# Side-chain edits in a minibinder against a HAD superfamily hydrolase

The binder covered two neighboring patches on a phosphoglycolate phosphatase-like HAD superfamily hydrolase from Actinomycetes. One was largely helical and mixed acidic with small nonpolar residues; the other was a proline-containing loop and its adjoining helix.

Target sequence: MSIEHIVWDWNGTLFGDGGALIESTIEAFRTAGLPAVTRELYQERHQQPIPAFYDRLAGRQLSDDEQAGLAEHFRAAYLARRDTIPLTHDAEDCLRKWHGSGRTQSLLSMYPHDELKPLVAKAGIADYFTQVDGLRDGEPGRKAPHLRNQLGKLGLEPSTVLLIGDSVDDANAARECGTQFRLYHAGRDALHARDHFVGMHIVDSLSEAVAQVI

Starting minibinder, 92 residues: MSDEEFDEEFNKEFFEEDYEEIKELFEEAEKDPEAGLSARYYTIMFFMYPGSQAGFKRYLPKEDFEELIKILKDFAEKNGINIKSLEKYRIF

Folding the sequences together gives this model.
């Protein structure tokens, strides 16, 4: 069965924000006067939920004030970087190549919808997508229901769809909905070490994923 | 204005299942230290990140949402979690 449609993830996939997420966390710990966080430590200990991640990075249970302060420092550091975050280096070439094949593509992200749309417009890539969906208030906090809803709205047969994303939640969504899947690993800018994704079909570039199905 | 709406019945079932899982977690938290840590992290997320509440408020029956809030506040009080401190730093 050939692929007729790509569903793209945003954060850590089309949007090259992994480095900014890591650097903002490192800065937050420095600002808080907590033990230094290296990129390698970040990737080794990254987990959900964020308060658990912070405790794991700190090597102890942080107080409520420390947790709140870290979250505040992180957001300030990330927002200071957000306007300069580029697309992943091969993202636009991949979107253009797939578009040129006459097939369709869409964007599906758990990033807040109202913040996602301006970023996609600023990147100049909105016209590549038949649909752009972020997370709206009151919607489920897992990607699978969103993927099911988007495929249904677009009238797409899941077996002809490839999801490209960077997370286990993406992989779970693809499995639950019956799509094909490629796990994009951004190397030093990935949020997890590569062995976190053992057993998945990992690609080291978006171009690699597209080449496998074009 | 409904261009991205989910099936309302599906969403209701989703949040009702989450609510049941949360009740089980907080019940286990009284006797299992790992569950206790998870409940702490959930409580922090719930009060510090306002989007965490929206689906429960929209889709749970009012009585169940009020019970969820009571469960979290009772846990916070019992465990010395300062909800006002968390809400002070809301990230939006």
């Amino acid at each position: 069965m050939s692929i007729e449609h790509i569903v793209w993830d945003w954060n850590g996939t089309l949007f090259g924000d992994g480095g900014a997420l890591i650097e903002s966390t490192i800065e937050a710990f420095r600002t808080a006067g907590l033990p230094a966080v290296t990129r390698e430590l970040y990737q080794e200990r990254h987990q959900q939920p964020i308060p658990a991640f912070y405790d794991r990075l700190a090597g102890r249970q942080l107080s409520d004030d420390e947790q709140a302060g870290l979250a505040e420092h992180f957001r300030a550091a990330y927002l200071a970087r957000r306007d300069t975050i580029p697309l992943t280096h091969d993202a636009e070439d991949c979107l253009r190549k797939w578009h040129g094949s006459g097939r369709t593509q869409s964007l599906l992200s758990m990033y807040p919808h109202d913040e996602l749309k301006p970023l996609v417009a600023k990147a100049g890539i909105a016209d590549y997508f038949t649909q752009v969906d972020g997370l709206r208030d009151g919607e489920p906090g897992r990607k699978a229901p969103h993927l099911r809803n988007q495929l249904g709205k677009l009238g797409l047969e899941p077996s002809t769809v490839l999801l490209i994303g960077d997370s286990v939640d993406d992989a779970n969504a693809a499995r639950e909905c019956g799509t094909q899947f490629r796990l994009y690993h951004a190397g030093r800018d990935a949020l997890h070490a590569r062995d976190h994704f053992v057993g998945m079909h990992i690609v080291d570039s978006l171009s690699e994923a597209v080449a496998q199905v074009i | 204005m409904s261009d991205e709406e989910f099936d309302e019945e599906f969403n209701k079932e989703f949040f009702e299942e989450d609510y049941e899982e949360i009740k089980e977690l907080f019940e286990e938290a009284e006797k299992d230290p790992e569950a206790g840590l998870s409940a702490r992290y959930y409580t922090i997320m719930f009060f510090m990140y306002p989007g965490s509440q929206a689906g429960f408020k929209r889709y749970l029956p009012k009585e169940d949402f009020e019970e969820l809030i009571k469960i979290l506040k009772d846990f916070a009080e019992k465990n010395g979690i300062n909800i006002k401190s968390l809400e002070k730093y809301r990230i939006f």

All complexes were modeled, and all binding outcomes were predicted rather than measured. Each step was made from, and compared with, the best design so far.

## Step 1: Phe6 to Gln and Ile44 to Arg

Binder Phe6, in helix 1, grazed target Asn149, while Ile44, in helix 2, rested on target Pro51. Binding with Gln6 and Arg44 was predicted to worsen greatly.

Gln6 made no stable contact. Arg44 kept Pro51 and reached target Asp55, Asp64 and the Leu62 backbone, while binder Arg40 lost target Gln61 and Leu62. The arginines may have competed, although neither edit was isolated.

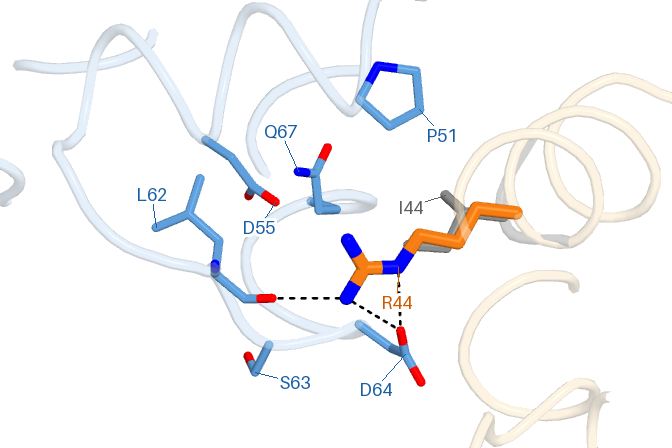
Ile44 to Arg (old side chain gray, new orange) near target Pro51, Asp55, Leu62 and Asp64 (blue). Only one of the repeated predictions is pictured each time, with dashes for its possible hydrogen bonds; the discussion ignores those that don't recur across predictions.

## Step 2: Glu5 to His and Arg40 to Val

Binder Glu5 had no lasting target partner. Arg40, in helix 2, formed salt bridges with target Asp55 and Asp64, lay against Gln61 and hydrogen-bonded to the Leu62 backbone. Together, the edits worsened predicted binding sharply.

The variant could not be placed reliably. Losing arginine's charge and reach was a plausible cause, but His5 may have contributed.

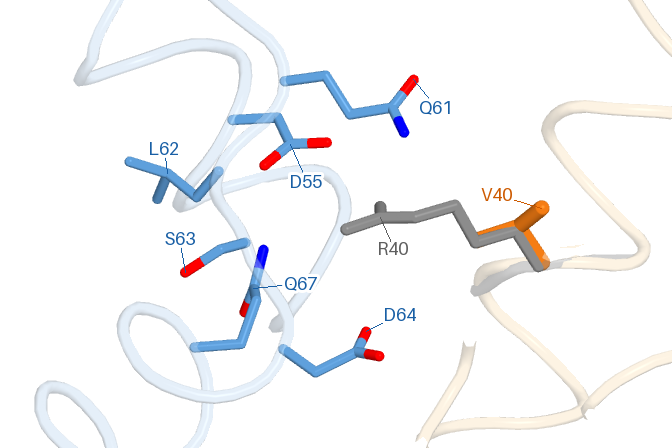
Arg40 to Val, overlaid on the earlier pose, near target Asp55, Gln61, Leu62 and Asp64.

## Step 3: Glu4 to Lys

Binder Glu4, in helix 1, made no persistent target contact. For lysine, the predicted outcome was essentially unchanged affinity, and the edit was not kept. Lys4 was likewise unengaged, which probably made the charge reversal tolerable.

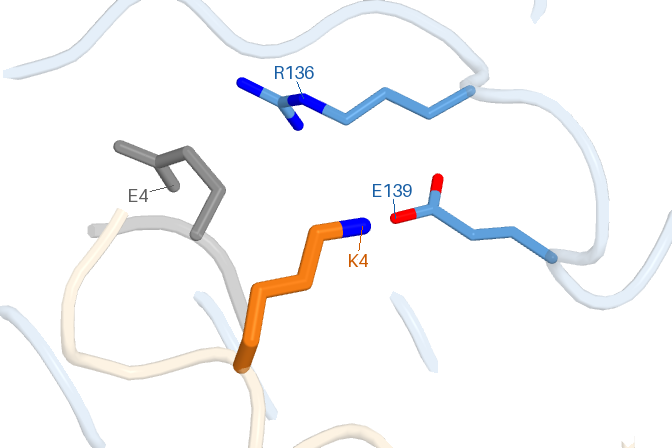
Glu4 to Lys near target Arg136 and Glu139, with the old binder overlaid on the new pose.

## Step 4: Leu86 to Ile and Ile91 to Lys

Binder Leu86, in helix 5, leaned on target Asp64. The binder's loop residue Ile91 touched target Ala71 and Arg75, its backbone hydrogen-bonding to the latter. Binding with Ile86 and Lys91 worsened in the model.

Ile86 only brushed target Ala68, and Lys91 found no stable partner. Lost packing at either position, or repulsion between lysine and Arg75, could have been responsible.

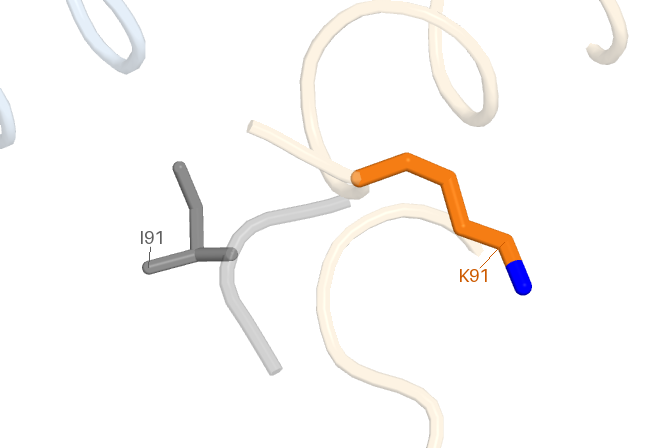
Ile91 to Lys, with the old binder overlaid on the new pose and no target residue near enough to draw.

## Step 5: Asn11 to Asp and Leu37 to His

Binder Asn11, in helix 1, lay against target Pro140, and Leu37, in helix 2, skimmed target Gln61. This pair of edits greatly weakened predicted binding.

Asp11 still touched Pro140, while His37 lost steady contact. A carboxylate near target Glu139 may have been unfavorable, but the two effects could not be separated.

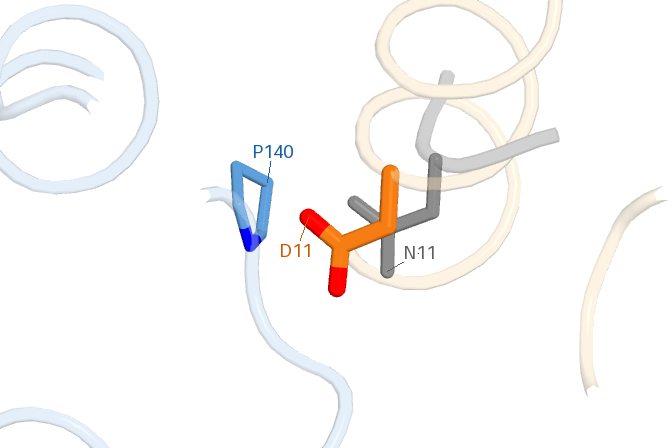
Asn11 to Asp beside target Pro140.

## Step 6: Phe14 to Met

Binder Phe14, in helix 1, covered target Pro140 and Arg142. For methionine, the predicted outcome was a loss of affinity. Met14 kept Pro140 but exchanged Arg142 for target Pro145, suggesting that a flat ring suited this loop better than a flexible chain.

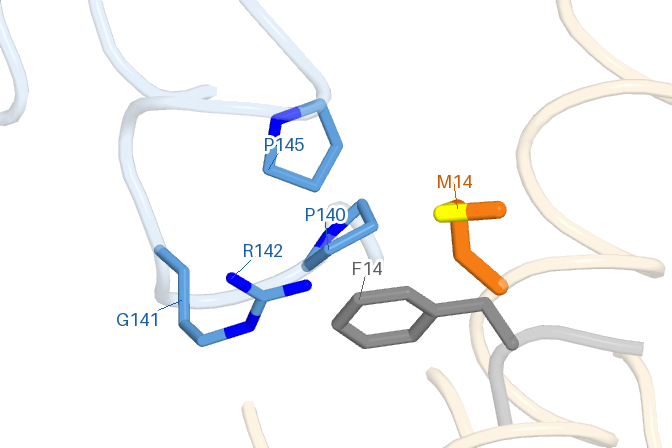
Phe14 to Met near target Pro140, Arg142 and Pro145.

## Step 7: Phe10 to Tyr

Binder Phe10, in helix 1, sat against target Pro145. Binding with tyrosine was predicted to hold, and the edit was not kept. Tyr10 retained that packing and hydrogen-bonded to target Arg148, perhaps gaining only enough to offset the displacement of water.

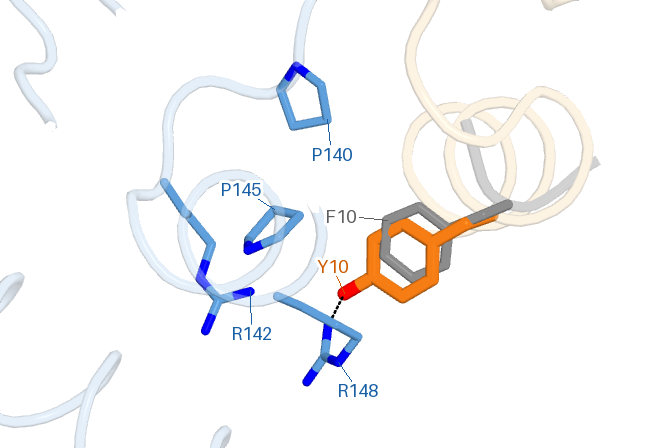
Phe10 to Tyr near target Pro145 and Arg148.

## Step 8: Phe15 to Gln

Binder Phe15, in helix 1, lay across target Gly138, Glu139 and Pro140. Glutamine here made computed binding much worse. It only grazed the same residues, suggesting that this stretch of loop needed a broad nonpolar face against it.

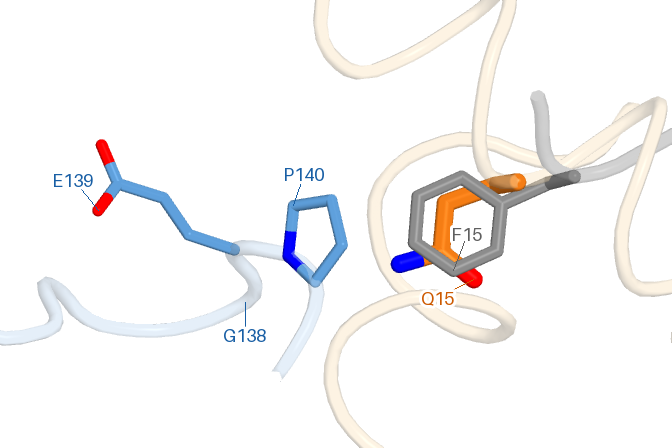
Phe15 to Gln beside target Gly138, Glu139 and Pro140.

## Step 9: Leu86 to Phe

Binder Leu86 rested on target Asp64. For phenylalanine, the predicted outcome was little change in affinity, and leucine stayed. Phe86 also reached target Ala68, but binder Met48 and Ile91 lost contact with target Ala68 and Ala71, respectively, possibly canceling the gain.

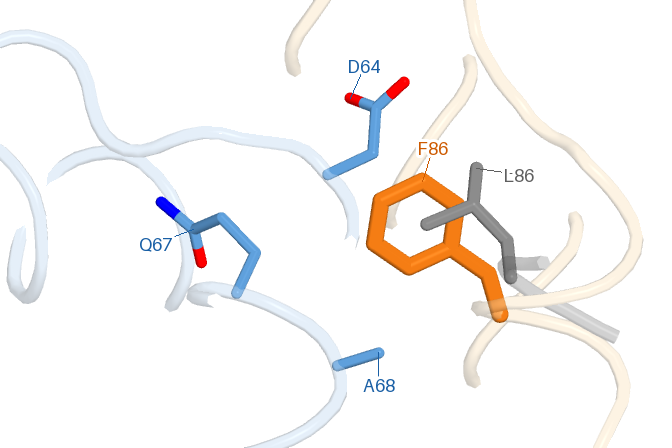
Leu86 to Phe near target Asp64, Gln67 and Ala68.

## Step 10: Asp3 to Leu

Binder Asp3, early in helix 1, lightly touched target Lys153. Binding with leucine held in the model, and the starting design remained in place. Leu3 packed against Lys153, a contact probably too peripheral to matter.

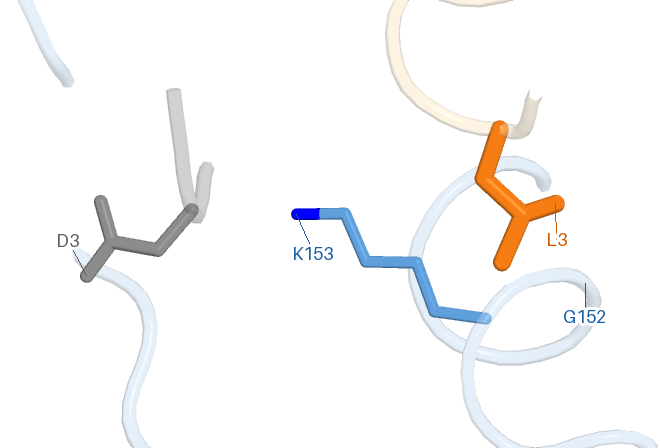
Asp3 to Leu near target Gly152 and Lys153, with the old binder overlaid on the new pose.

## Step 11: Asn11 to Phe

Binder Asn11 contacted only target Pro140. Phenylalanine at this position improved predicted binding and was carried forward.

Phe11 spread across target Glu139, Pro140, Pro145 and His146. Binder Phe10 gave up Pro145, and binder Asp7 gained a hydrogen bond to target Asn149. Aromatic faces pack well on proline rings, which likely explained the gain.

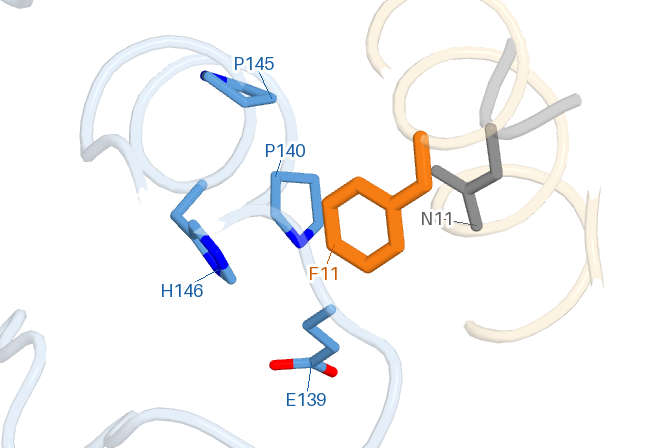
Asn11 to Phe among target Glu139, Pro140, Pro145 and His146.

## Step 12: Asp7 to Lys and Ile81 to Val

Binder Asp7, in helix 1, hydrogen-bonded to target Asn149, and binder Ile81, in a loop, grazed target Asp64. For Lys7 with Val81, the predicted outcome was reduced affinity.

Lys7 formed a salt bridge with target Glu139 but merely packed against Asn149, while Val81 still grazed Asp64. The bridge may not have repaid the lost hydrogen bond, although Val81 could also have mattered.

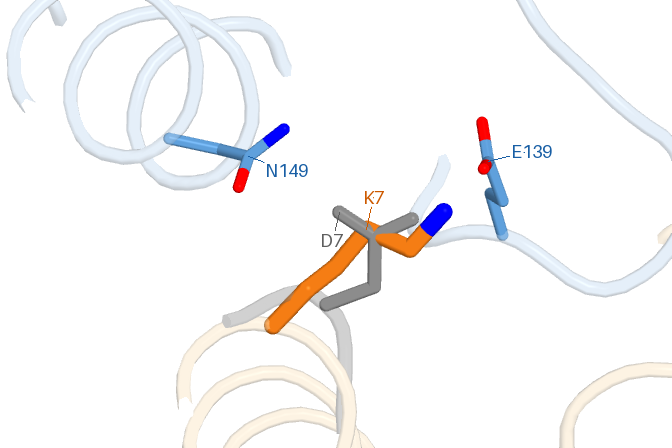
Asp7 to Lys near target Glu139 and Asn149.

## Step 13: Asp18 to Glu

Binder Asp18, in helix 1, had no stable target partner. Binding with glutamate was predicted to worsen. Glu18 had no partner either, so the contacts did not explain the result.

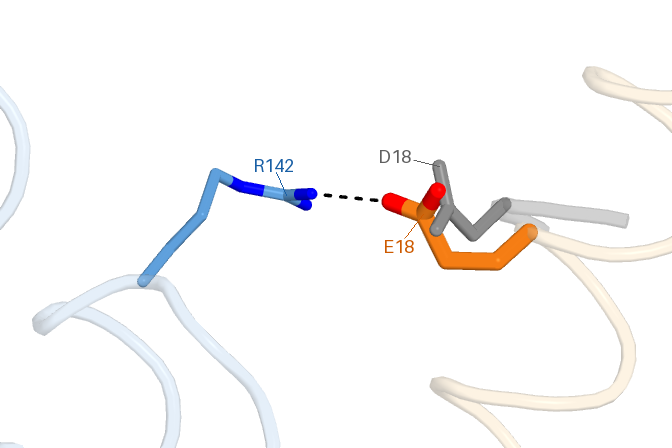
Asp18 to Glu near target Arg142.

## Step 14: Tyr89 to Leu

Binder Tyr89, in a loop, lay on target Ala68 and Glu72. Leucine in its place worsened computed binding severely. No reliable arrangement of the complex emerged, leaving the cause uncertain.

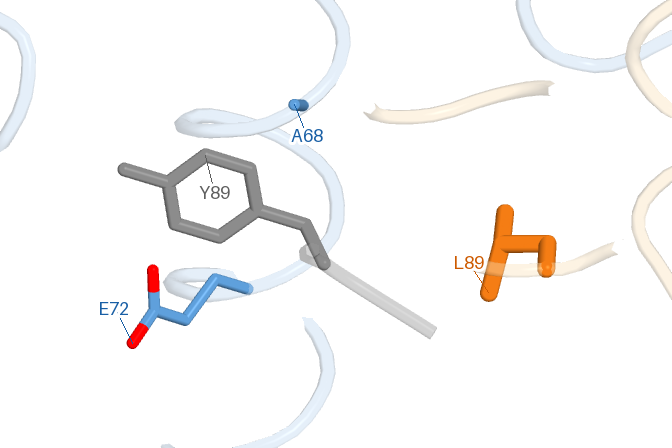
Tyr89 to Leu, overlaid on the earlier pose, near target Ala68 and Glu72.

## Step 15: Leu86 to Tyr and Tyr89 to Val

Binder Leu86 touched target Asp64, and binder Tyr89 covered target Ala68 and Glu72. For Tyr86 with Val89, the predicted outcome was a gain of affinity, and both were carried forward.

Tyr86 hydrogen-bonded to target Asp64 and packed along Asp64, Gln67 and Ala68, while Val89 preserved its predecessor's contacts. Binder Gly51 also gained a backbone hydrogen bond with target Gly138. The compact valine may have made room for the new ring, but neither edit was tested alone.

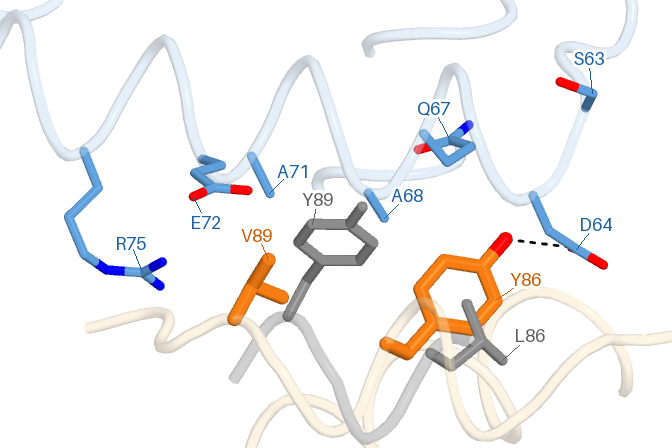
Leu86 to Tyr and Tyr89 to Val near target Asp64, Gln67, Ala68 and Glu72.

## Step 16: Phe14 to Tyr and Asp18 to Glu

Binder Phe14 now contacted target Pro140, Arg142 and Pro145, while binder Asp18 remained unengaged. Binding with Tyr14 and Glu18 was predicted to hold, and neither was kept.

Tyr14 retained both prolines but lost Arg142, and Glu18 made no lasting contact. Preserving the ring probably helped, though the contacts did not show why Glu18 was tolerated here and not in step 13.

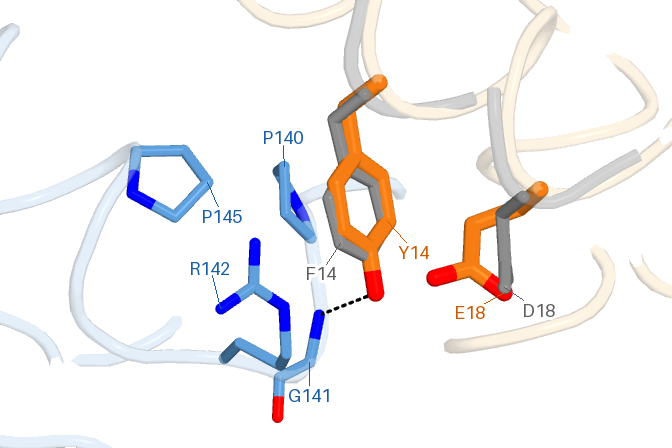
Phe14 to Tyr and Asp18 to Glu near target Pro140, Arg142 and Pro145.

## The design with Phe11, Tyr86 and Val89

The best design overall came from step 15 and combined Asn11 to Phe, Leu86 to Tyr and Tyr89 to Val. Its interface was modeled with confidence, and its predicted binding was far better than that of the starting design.

Final sequence: MSDEEFDEEFFKEFFEEDYEEIKELFEEAEKDPEAGLSARYYTIMFFMYPGSQAGFKRYLPKEDFEELIKILKDFAEKNGINIKSYEKVRIF

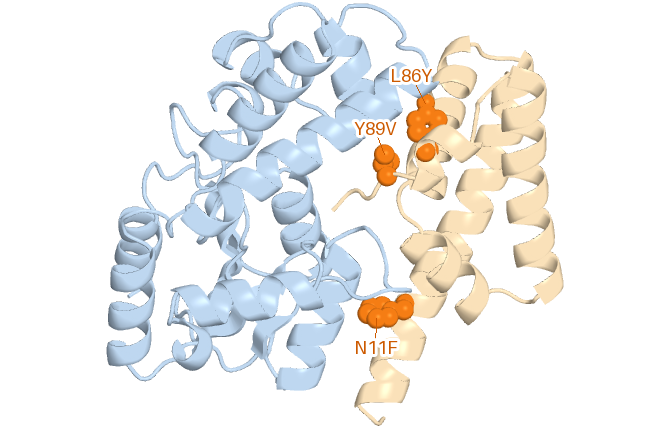
The final complex, with the target pale blue, the binder pale orange and the side chains changed from the start as orange spheres.

Over the target surface from Gly138 to Pro145, the predictions favored aromatic rings at binder positions 11, 14 and 15, with binder Asp7 hydrogen-bonding to target Asn149 nearby. In helix 2, they favored keeping Arg40 and Tyr41 against target Asp55, and nonpolar Ile44 and Met45 against target Pro51. Along the target helix from Asp64 to Glu72, they favored a hydrogen-bonding tyrosine at binder position 86 paired with valine at 89.

The predictions disfavored Met14, Gln15 and, as lone edits, Glu18 and Leu89 in the binder. Paired edits argued less directly against removing Arg40 or introducing Lys7, Asp11, Arg44 or Lys91. Extra contacts at binder positions 3 and 10 brought no computed benefit, and new salt bridges did not ensure one; both predicted gains included an aromatic ring laid across several target residues.